# Designing a minibinder for a plant DM2 domain

The target is a DM2 domain-containing protein from the flowering plants (Mesangiospermae), and the sequence here may be just one domain of it.

Target sequence: MLSSGSIKPAQKERKPKKEREASDESPRKGKRQKGSTGFLAPLQLSDALMKFIGTGETELPRSDVVKRIWDYIKENNLQDPADKRNIICDEKLKELFEVDYFTGFTVSKLLTAHFIKMK

The binder is a helical minibinder of 92 residues.

Starting design: SEEEFEAWLSDDELLLLINLIYASDEVQERVREIARSGNSRRARRALFRLLRRAAAEGSKEVRRAVDRIVPKIERHMGNIRQLKAFIRFFLQ

A model of the two together, with the target as the first chain:
Amino acid sequence: MLSSGSIKPAQKERKPKKEREASDESPRKGKRQKGSTGFLAPLQLSDALMKFIGTGETELPRSDVVKRIWDYIKENNLQDPADKRNIICDEKLKELFEVDYFTGFTVSKLLTAHFIKMK
Amino acid sequence: SEEEFEAWLSDDELLLLINLIYASDEVQERVREIARSGNSRRARRALFRLLRRAAAEGSKEVRRAVDRIVPKIERHMGNIRQLKAFIRFFLQ
Repeated sequence: MLSSGSIKPAQKERKPKKEREASDESPRKGKRQKGSTGFLAPLQLSDALMKFIGTGETELPRSDVVKRIWDYIKENNLQDPADKRNIICDEKLKELFEVDYFTGFTVSKLLTAHFIKMK
Repeated sequence: SEEEFEAWLSDDELLLLINLIYASDEVQERVREIARSGNSRRARRALFRLLRRAAAEGSKEVRRAVDRIVPKIERHMGNIRQLKAFIRFFLQ
């Protein structure tokens, strides 16, 4: 019953890949901060990750952090123009991940050490 | 009820999936289309094709992980509650 009333044309061809982010109407802070268990629960951040983010949060959901990393990469043009899968670290990102460059597919793996999970 | 993806996928699998989506503009756009159009079988197949293509450009480890993830999602994704959980992981 949640088929949207807004029309979804079957033709999805002409849109540029990188549309504007108009569908994102909320700030980046996670809306479900009350989820204390599960994947969406905020986790404590490592000191290096807290320093990288720099906004004072000591806990964030993992999904929020992944989004913030990619926002940073794109905002600072850190993707290799010859191959956007490769990320060339600036000083701040190098301080966080301790590598000079990495493939974008590894961001989730690089972040694992920066989340403090409760047992 | 809790997020159904949490019952099907490990935390590492969920984090990888989210990373693949943010790393690929095409996958992100497909997720937005699914959010607008609902959870049709055609839309799911298109998303899964894109995820597999993105993984094929990654390491063997990434490809193997995606090959494990997609069938789990296909098996369990089929109603509006599951679609809302999927959107929450990608559009928060």

The site on the target spans two helical stretches, one carrying Ser63, Val66, Lys67 and Trp70, the other Phe105 and Ser108, along with loop residues such as Phe39 and Arg85. The binder's second helix lies across it.

All structures and outcomes here are computed predictions, untested by experiment. Each design makes substitutions in the running best, which at first is the starting design.

## The far end of the second helix

Does Ala23Met give the target a stronger partner than the running best?

Prediction: Yes, a stronger partner. The binder's small Ala23 touches only the target's Trp70. Methionine keeps that contact and reaches Arg85, Gly104 and Phe105, probably filling space that alanine leaves empty. Met23 joins the running best.

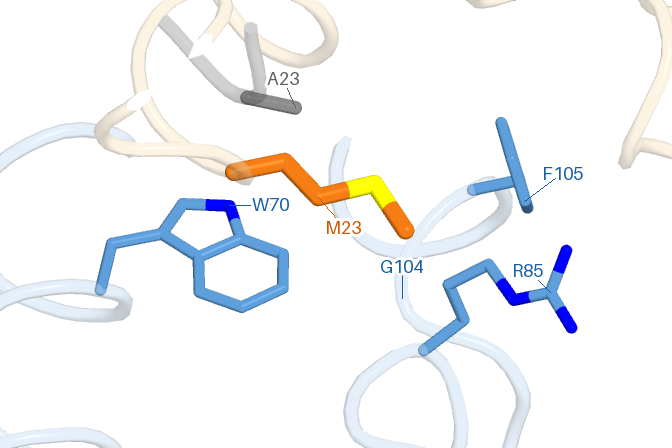
Ala23Met beside the target's Trp70, Arg85, Gly104 and Phe105, with the old side chain gray, the new one orange and target residues blue. Only one of the repeated predictions is pictured each time, with dashes for its possible hydrogen bonds; the description keeps to bonds found in a majority of the models.

Does the Asn19Asp variant outperform the running best at binding?

Prediction: No, they perform alike. The binder's Asn19 hydrogen-bonds to the target's Trp70 and the backbone of Gly104 and Phe105. Aspartate keeps the Trp70 bond and swaps the others for bonds to Ser108, apparently an even trade. Asn19 stays.

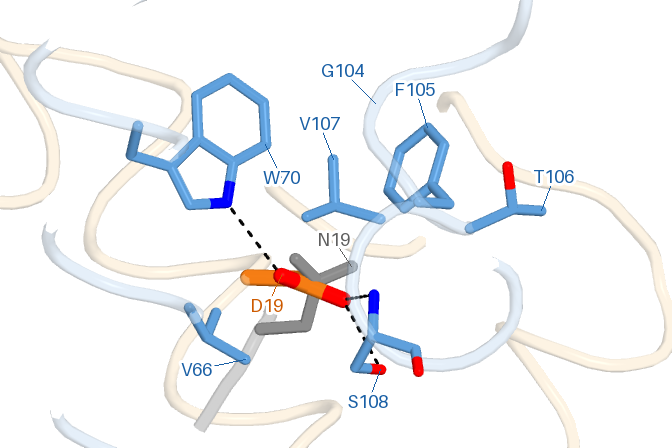
Asn19Asp with the target's Trp70, Gly104, Phe105 and Ser108.

## The rim of the interface

With Ala54Glu, does the binder become less sticky toward the target?

Prediction: No, it is equally sticky. In the binder's fourth helix, both alanine and glutamate only graze the target's Phe105, so the new charge seems to have little to act on. Ala54 stays.

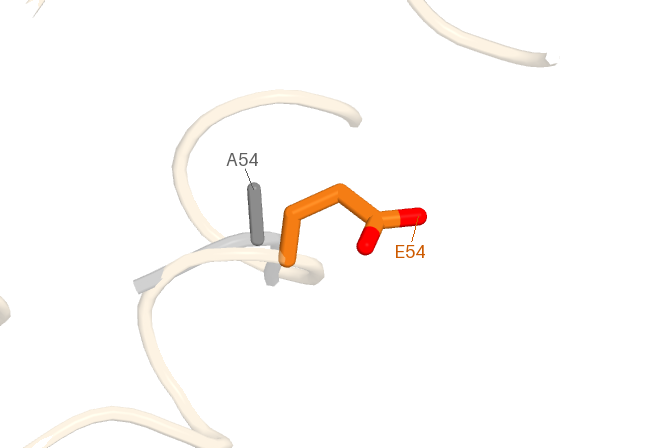
Ala54Glu, with no target residue near enough to draw.

Would Leu16Phe be expected to raise or lower binding relative to the running best?

Prediction: Neither; binding is likely unchanged. Although it sits on the binder's second helix, Leu16 merely brushes the target's Phe105 and Ser108, and the larger ring does no more. Leucine is kept.

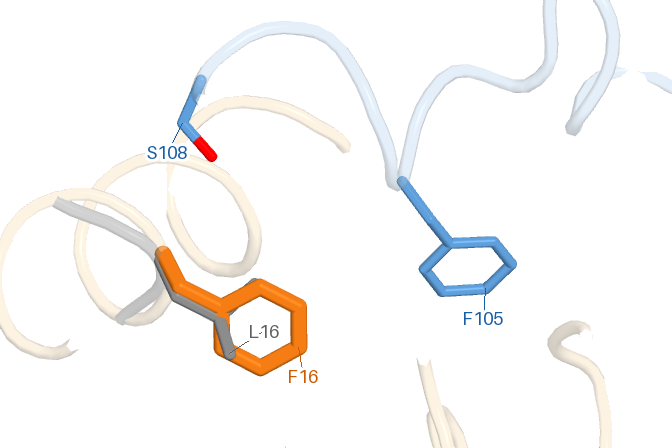
Leu16Phe near the target's Phe105 and Ser108.

In which direction, if any, does Asp25Pro move binding?

Prediction: There is no directional change. Asp25, in the binder's third helix, forms a salt bridge with the target's Lys74, while proline makes no lasting contact. That ion pair seems dispensable, as those near solvent often are. The running best stands.

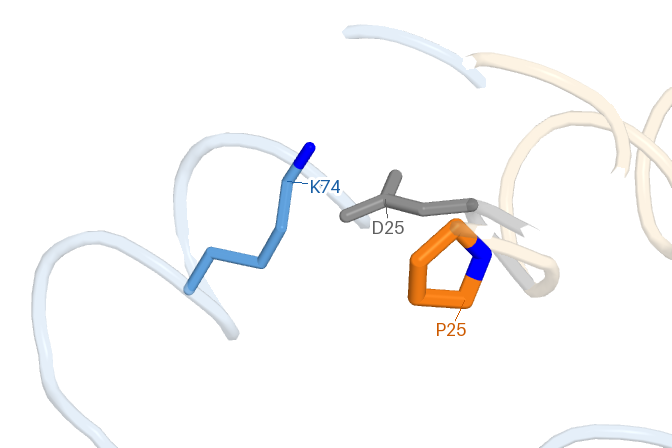
Asp25Pro near the target's Lys74.

## The hydrophobic face of the second helix

Would the Leu20Lys variant outcompete the running best for the target?

Prediction: No, plausibly it would lose by a wide margin. The binder's Leu20 rests against the target's Phe105. Lysine still touches the ring, but probably brings a charge into a greasy spot where it is poorly hydrated. A salt bridge from the binder's Glu57 to the target's Arg85 also disappears. Leu20 stays.

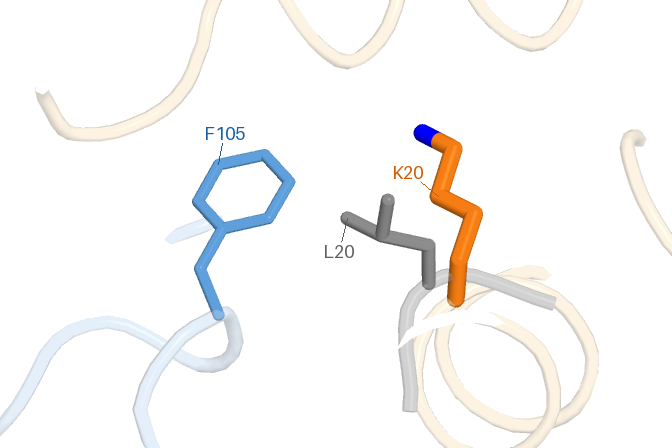
Leu20Lys against the target's Phe105.

Does Ile18Phe make the binder a stronger partner for the target?

Prediction: Yes, a stronger one. The binder's Ile18 touches the target's Phe39, Ser63 and Val66, whereas phenylalanine touches only Phe39 and Ser63. The contacts alone do not explain the gain, though an aromatic ring may fit Phe39 better. Phe18 is carried forward.

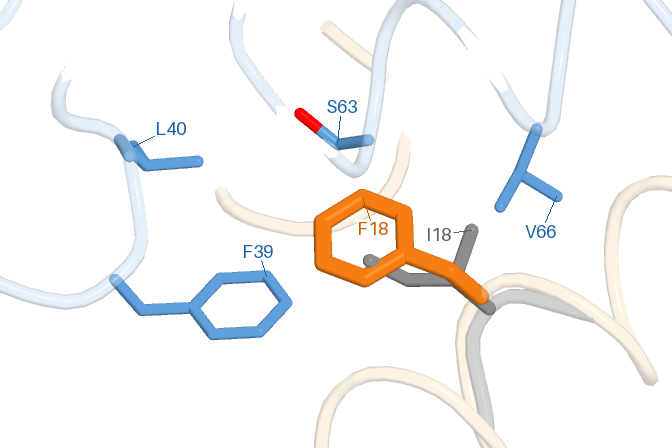
Ile18Phe with the target's Phe39, Ser63 and Val66.

Does a design combining Leu15Phe, Tyr22Lys, Ser24Tyr and Phe89Arg outperform the running best?

Prediction: No, it underperforms. The binder's Phe15 keeps leucine's contacts and adds the target's Leu111 and Phe115, while Tyr24 gains the target's Phe105. However, the binder's Lys22 loses a backbone hydrogen bond to the target's Lys74, and Arg89 loses the target's Phe39. Replacing aromatic rings with positive charges may suit this lysine-rich target poorly, but no single substitution can be blamed. None is kept.

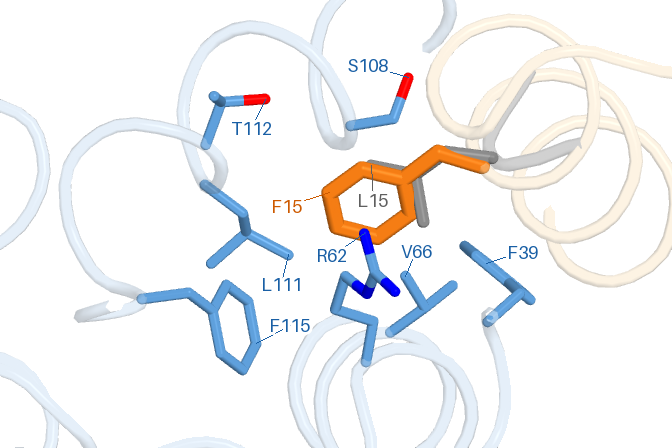
Leu15Phe with the target's Phe39, Arg62, Val66, Ser108, Leu111 and Phe115.

Does Phe18Gln leave the binder less sticky toward the target?

Prediction: Yes, far less sticky. Glutamine hydrogen-bonds to the backbone of the target's Ser63 and touches Val66, but gives up Phe39. The binder's Leu15 and Tyr22 also come away from Val66. Since isoleucine and phenylalanine both fare better, this position appears to need a hydrophobic side chain. Phe18 stays.

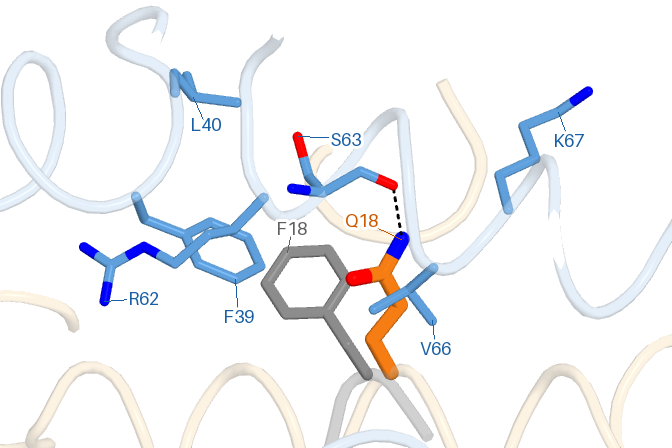
Phe18Gln with the target's Phe39, Ser63 and Val66.

## Hydrogen bonds to the target

Relative to the running best, would Glu6Gly raise or lower binding?

Prediction: Neither, most likely. Glu6, in the binder's first helix, lies against the target's Phe39 and hydrogen-bonds to its backbone. Glycine loses both interactions and the binder shifts, which suggests Glu6 helps set the pose while adding little to predicted strength. Glutamate is kept.

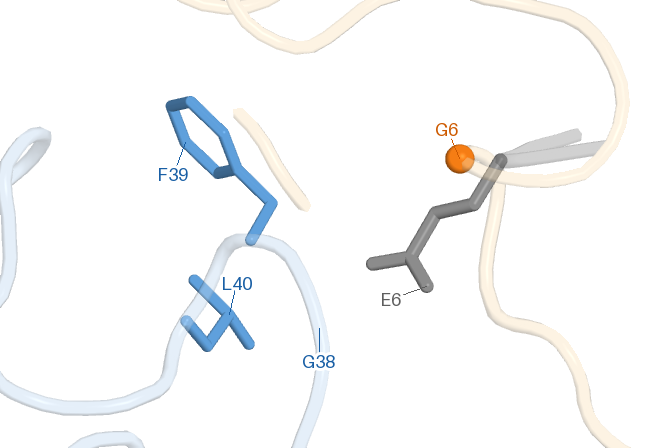
Glu6Gly near the target's Gly38, Phe39 and Leu40.

Which way, if at all, does binding move with Asn19Val?

Prediction: Steeply downward. Valine touches the target's Val66, Val107 and Ser108, but its side chain cannot form asparagine's hydrogen bonds to Trp70, Gly104 and Phe105. The binder shifts, and its Phe18 leaves the target's Phe39. Given that aspartate is tolerated, hydrogen bonding here probably anchors the helix. Asn19 stays.

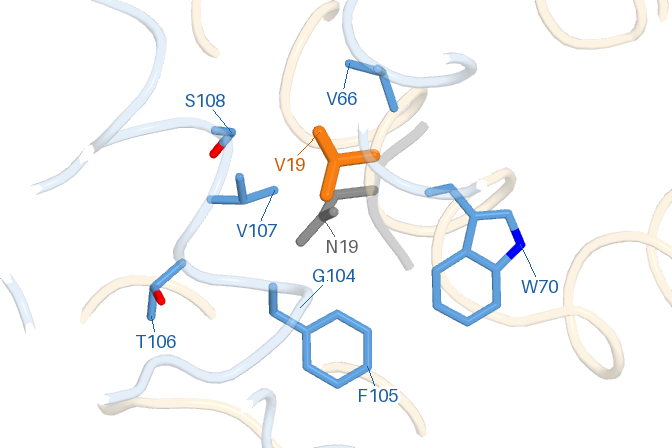
Asn19Val with the target's Val66, Trp70, Val107 and Ser108.

Would the Glu57Ser variant outcompete the running best?

Prediction: Plausibly not; they look evenly matched. From a binder loop, Glu57 makes a backbone hydrogen bond to the target's Arg85 and leans on Arg85 and Phe105. Serine hardly reaches either, so these contacts seem to contribute little. Glu57 is kept.

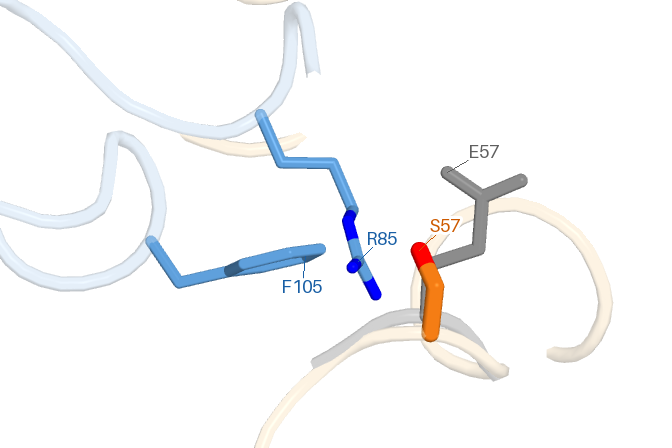
Glu57Ser near the target's Arg85 and Phe105, with the old binder laid onto the new pose.

## Around the target's Trp70

Does Met23Lys give the target a stronger partner than the running best?

Prediction: No, an equivalent one. Lysine retains methionine's contacts with the target's Trp70, Gly104 and Phe105, loses Arg85, and adds a backbone hydrogen bond to Lys74. Its long, flexible carbon chain probably stands in for methionine's. Met23 stays.

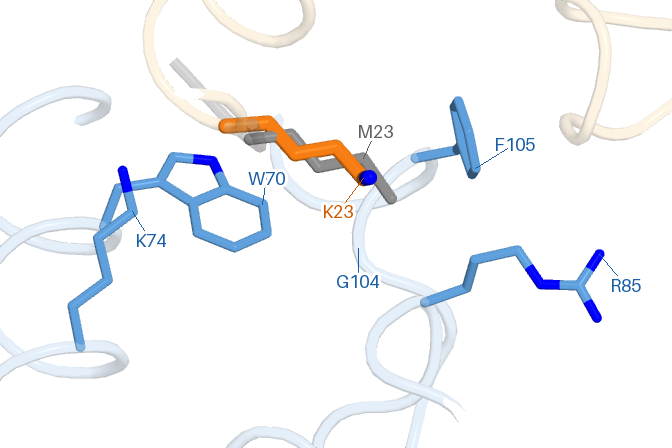
Met23Lys with the target's Trp70, Lys74, Arg85, Gly104 and Phe105.

Do Glu6Ala, Leu9Phe, Phe18Ile and Tyr22Met together outperform the running best?

Prediction: No, the two designs perform alike. The binder's Ala6 loses the target's Phe39, and position 9 has no stable contact either way. The binder's Ile18 adds the target's Val66 and Lys67, while Met22 gives up Val66 but holds Lys67 and Trp70. Isoleucine ranked below phenylalanine at position 18 earlier, so the other changes may compensate. None is carried forward.

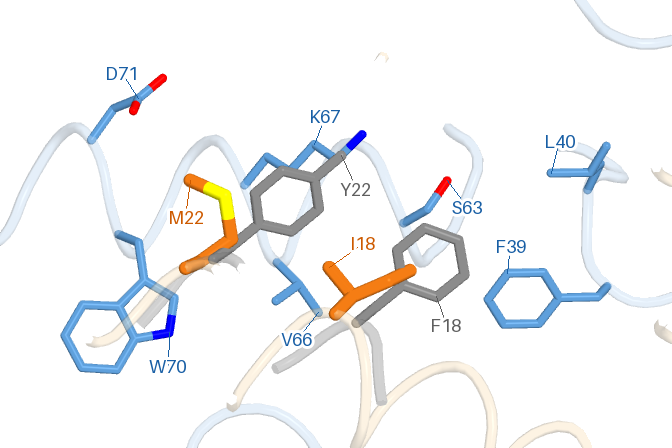
Tyr22Met and Phe18Ile with the target's Phe39, Ser63, Val66, Lys67 and Trp70.

With Met23Phe, does the binder become less sticky?

Prediction: Yes, less sticky. Phenylalanine touches the same target residues as methionine (Trp70, Arg85, Gly104 and Phe105), so the contacts do not account for the drop. Perhaps a rigid ring fits poorly where flexible methionine and lysine can adapt. Met23 stays.

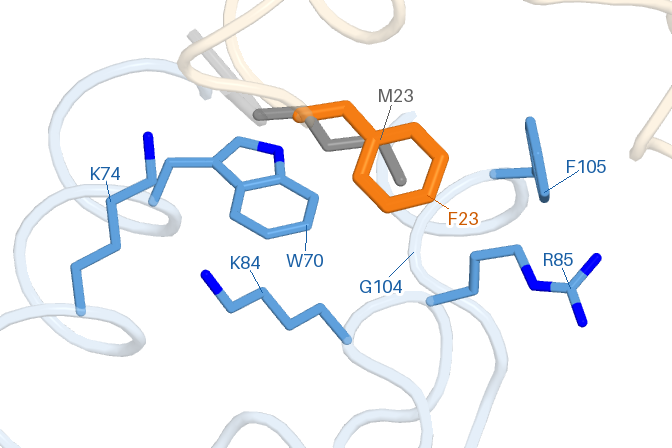
Met23Phe with the target's Trp70, Arg85, Gly104 and Phe105.

Would Asn19Tyr be expected to raise or lower binding?

Prediction: Lower it, most likely by a lot. Tyrosine lies against the target's Trp70, Gly104 and Phe105 without asparagine's hydrogen bonds to them. The pose shifts, and the binder's Leu20 loses the target's Phe105. As with valine, packing seems a poor replacement for a small polar anchor. Asn19 stays.

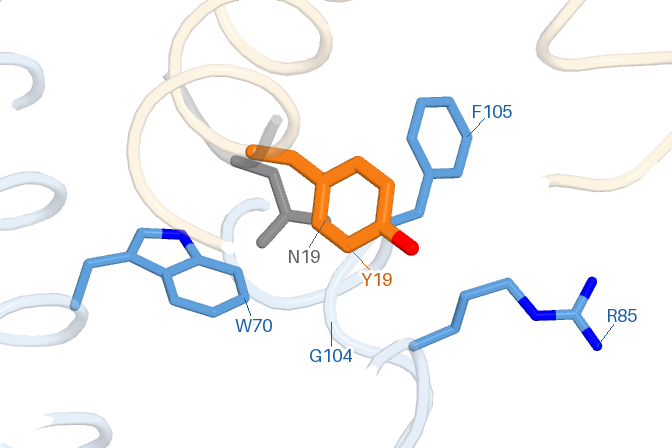
Asn19Tyr with the target's Trp70, Gly104 and Phe105, the old binder laid onto the new pose.

In which direction, if any, does Tyr22Phe move binding?

Prediction: In neither direction. Phenylalanine preserves tyrosine's packing against the target's Val66, Lys67 and Trp70, along with the backbone hydrogen bond to Lys74. The hydroxyl therefore looks unnecessary. Tyr22 is kept.

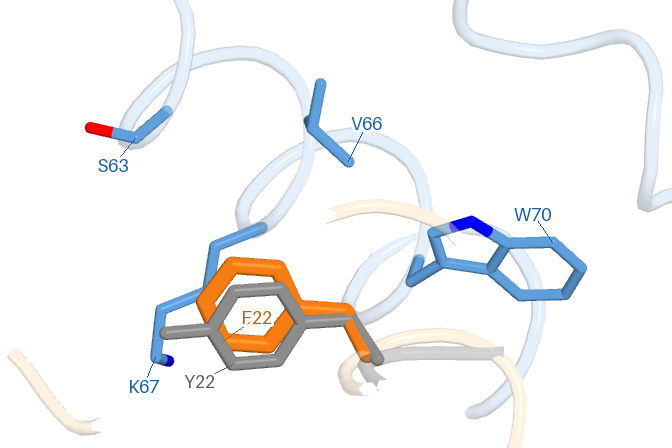
Tyr22Phe with the target's Val66, Lys67 and Trp70.

## The flanks of the second helix

Would a design with Glu3Tyr, Asp11Ala, Asp25Glu and Gln28Met outcompete the running best?

Prediction: Yes, plausibly it would. Near the binder's N-terminus, Tyr3 reaches the target's Leu40, where glutamate had no stable contact. The binder's Ala11 still touches the target's Phe39 but loses the salt bridge to Arg62, and Glu25 loses the one to Lys74. Binder position 28 stays out of steady contact. A more hydrophobic surface around the target's Phe39 and Leu40 may help, but the gain cannot be assigned to any one substitution. All four are kept.

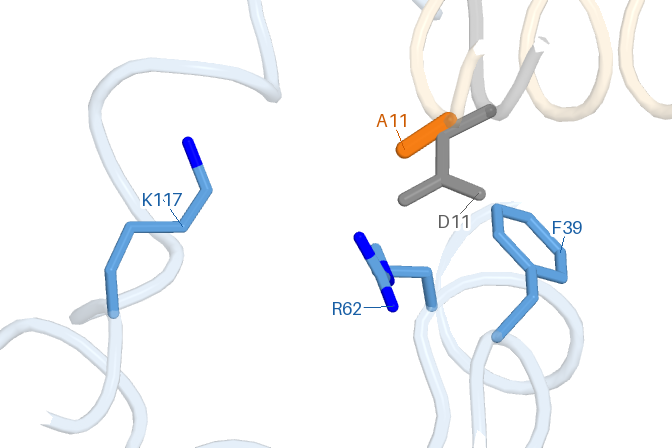
Asp11Ala with the target's Phe39, Arg62 and Lys117.

## The resulting interface

The best design overall carries Glu3Tyr, Asp11Ala, Ile18Phe, Ala23Met, Asp25Glu and Gln28Met. It is predicted to bind far better than the starting design, and its interface is modelled with confidence.

Final design: SEYEFEAWLSADELLLLFNLIYMSEEVMERVREIARSGNSRRARRALFRLLRRAAAEGSKEVRRAVDRIVPKIERHMGNIRQLKAFIRFFLQ

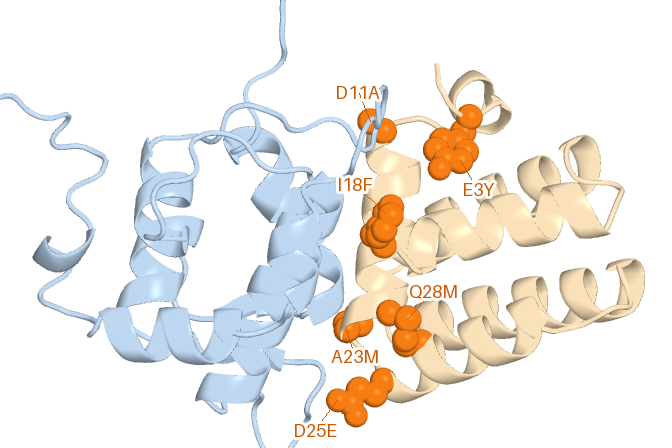
The whole final complex, with the target pale blue, the binder pale orange and side chains that differ from the start as orange spheres.

## What this target wants from a binder

The predictions favor a helix with a small polar anchor amid hydrophobic side chains. The anchor is binder position 19, where asparagine or aspartate hydrogen-bonds to the target's Trp70 and to the stretch from Gly104 to Ser108.

Around it, they favor a hydrophobic residue at binder position 18, preferably phenylalanine, against the target's Phe39, and leucine at position 20 against the target's Phe105. Binder position 23 does best with a long, flexible chain, methionine or lysine, reaching between the target's Trp70 and Phe105. Either tyrosine or phenylalanine serves at position 22. The binder's Leu14, Leu15 and Phe89 also cover the target's Phe39, though none was tested alone.

Binder positions 6, 16, 25, 54 and 57 tolerate the single substitutions tried, and the salt bridges to the target's Arg62 and Lys74 appear expendable. The predictions disfavor glutamine at binder position 18, valine or tyrosine at 19, lysine at 20, and alanine or phenylalanine at 23.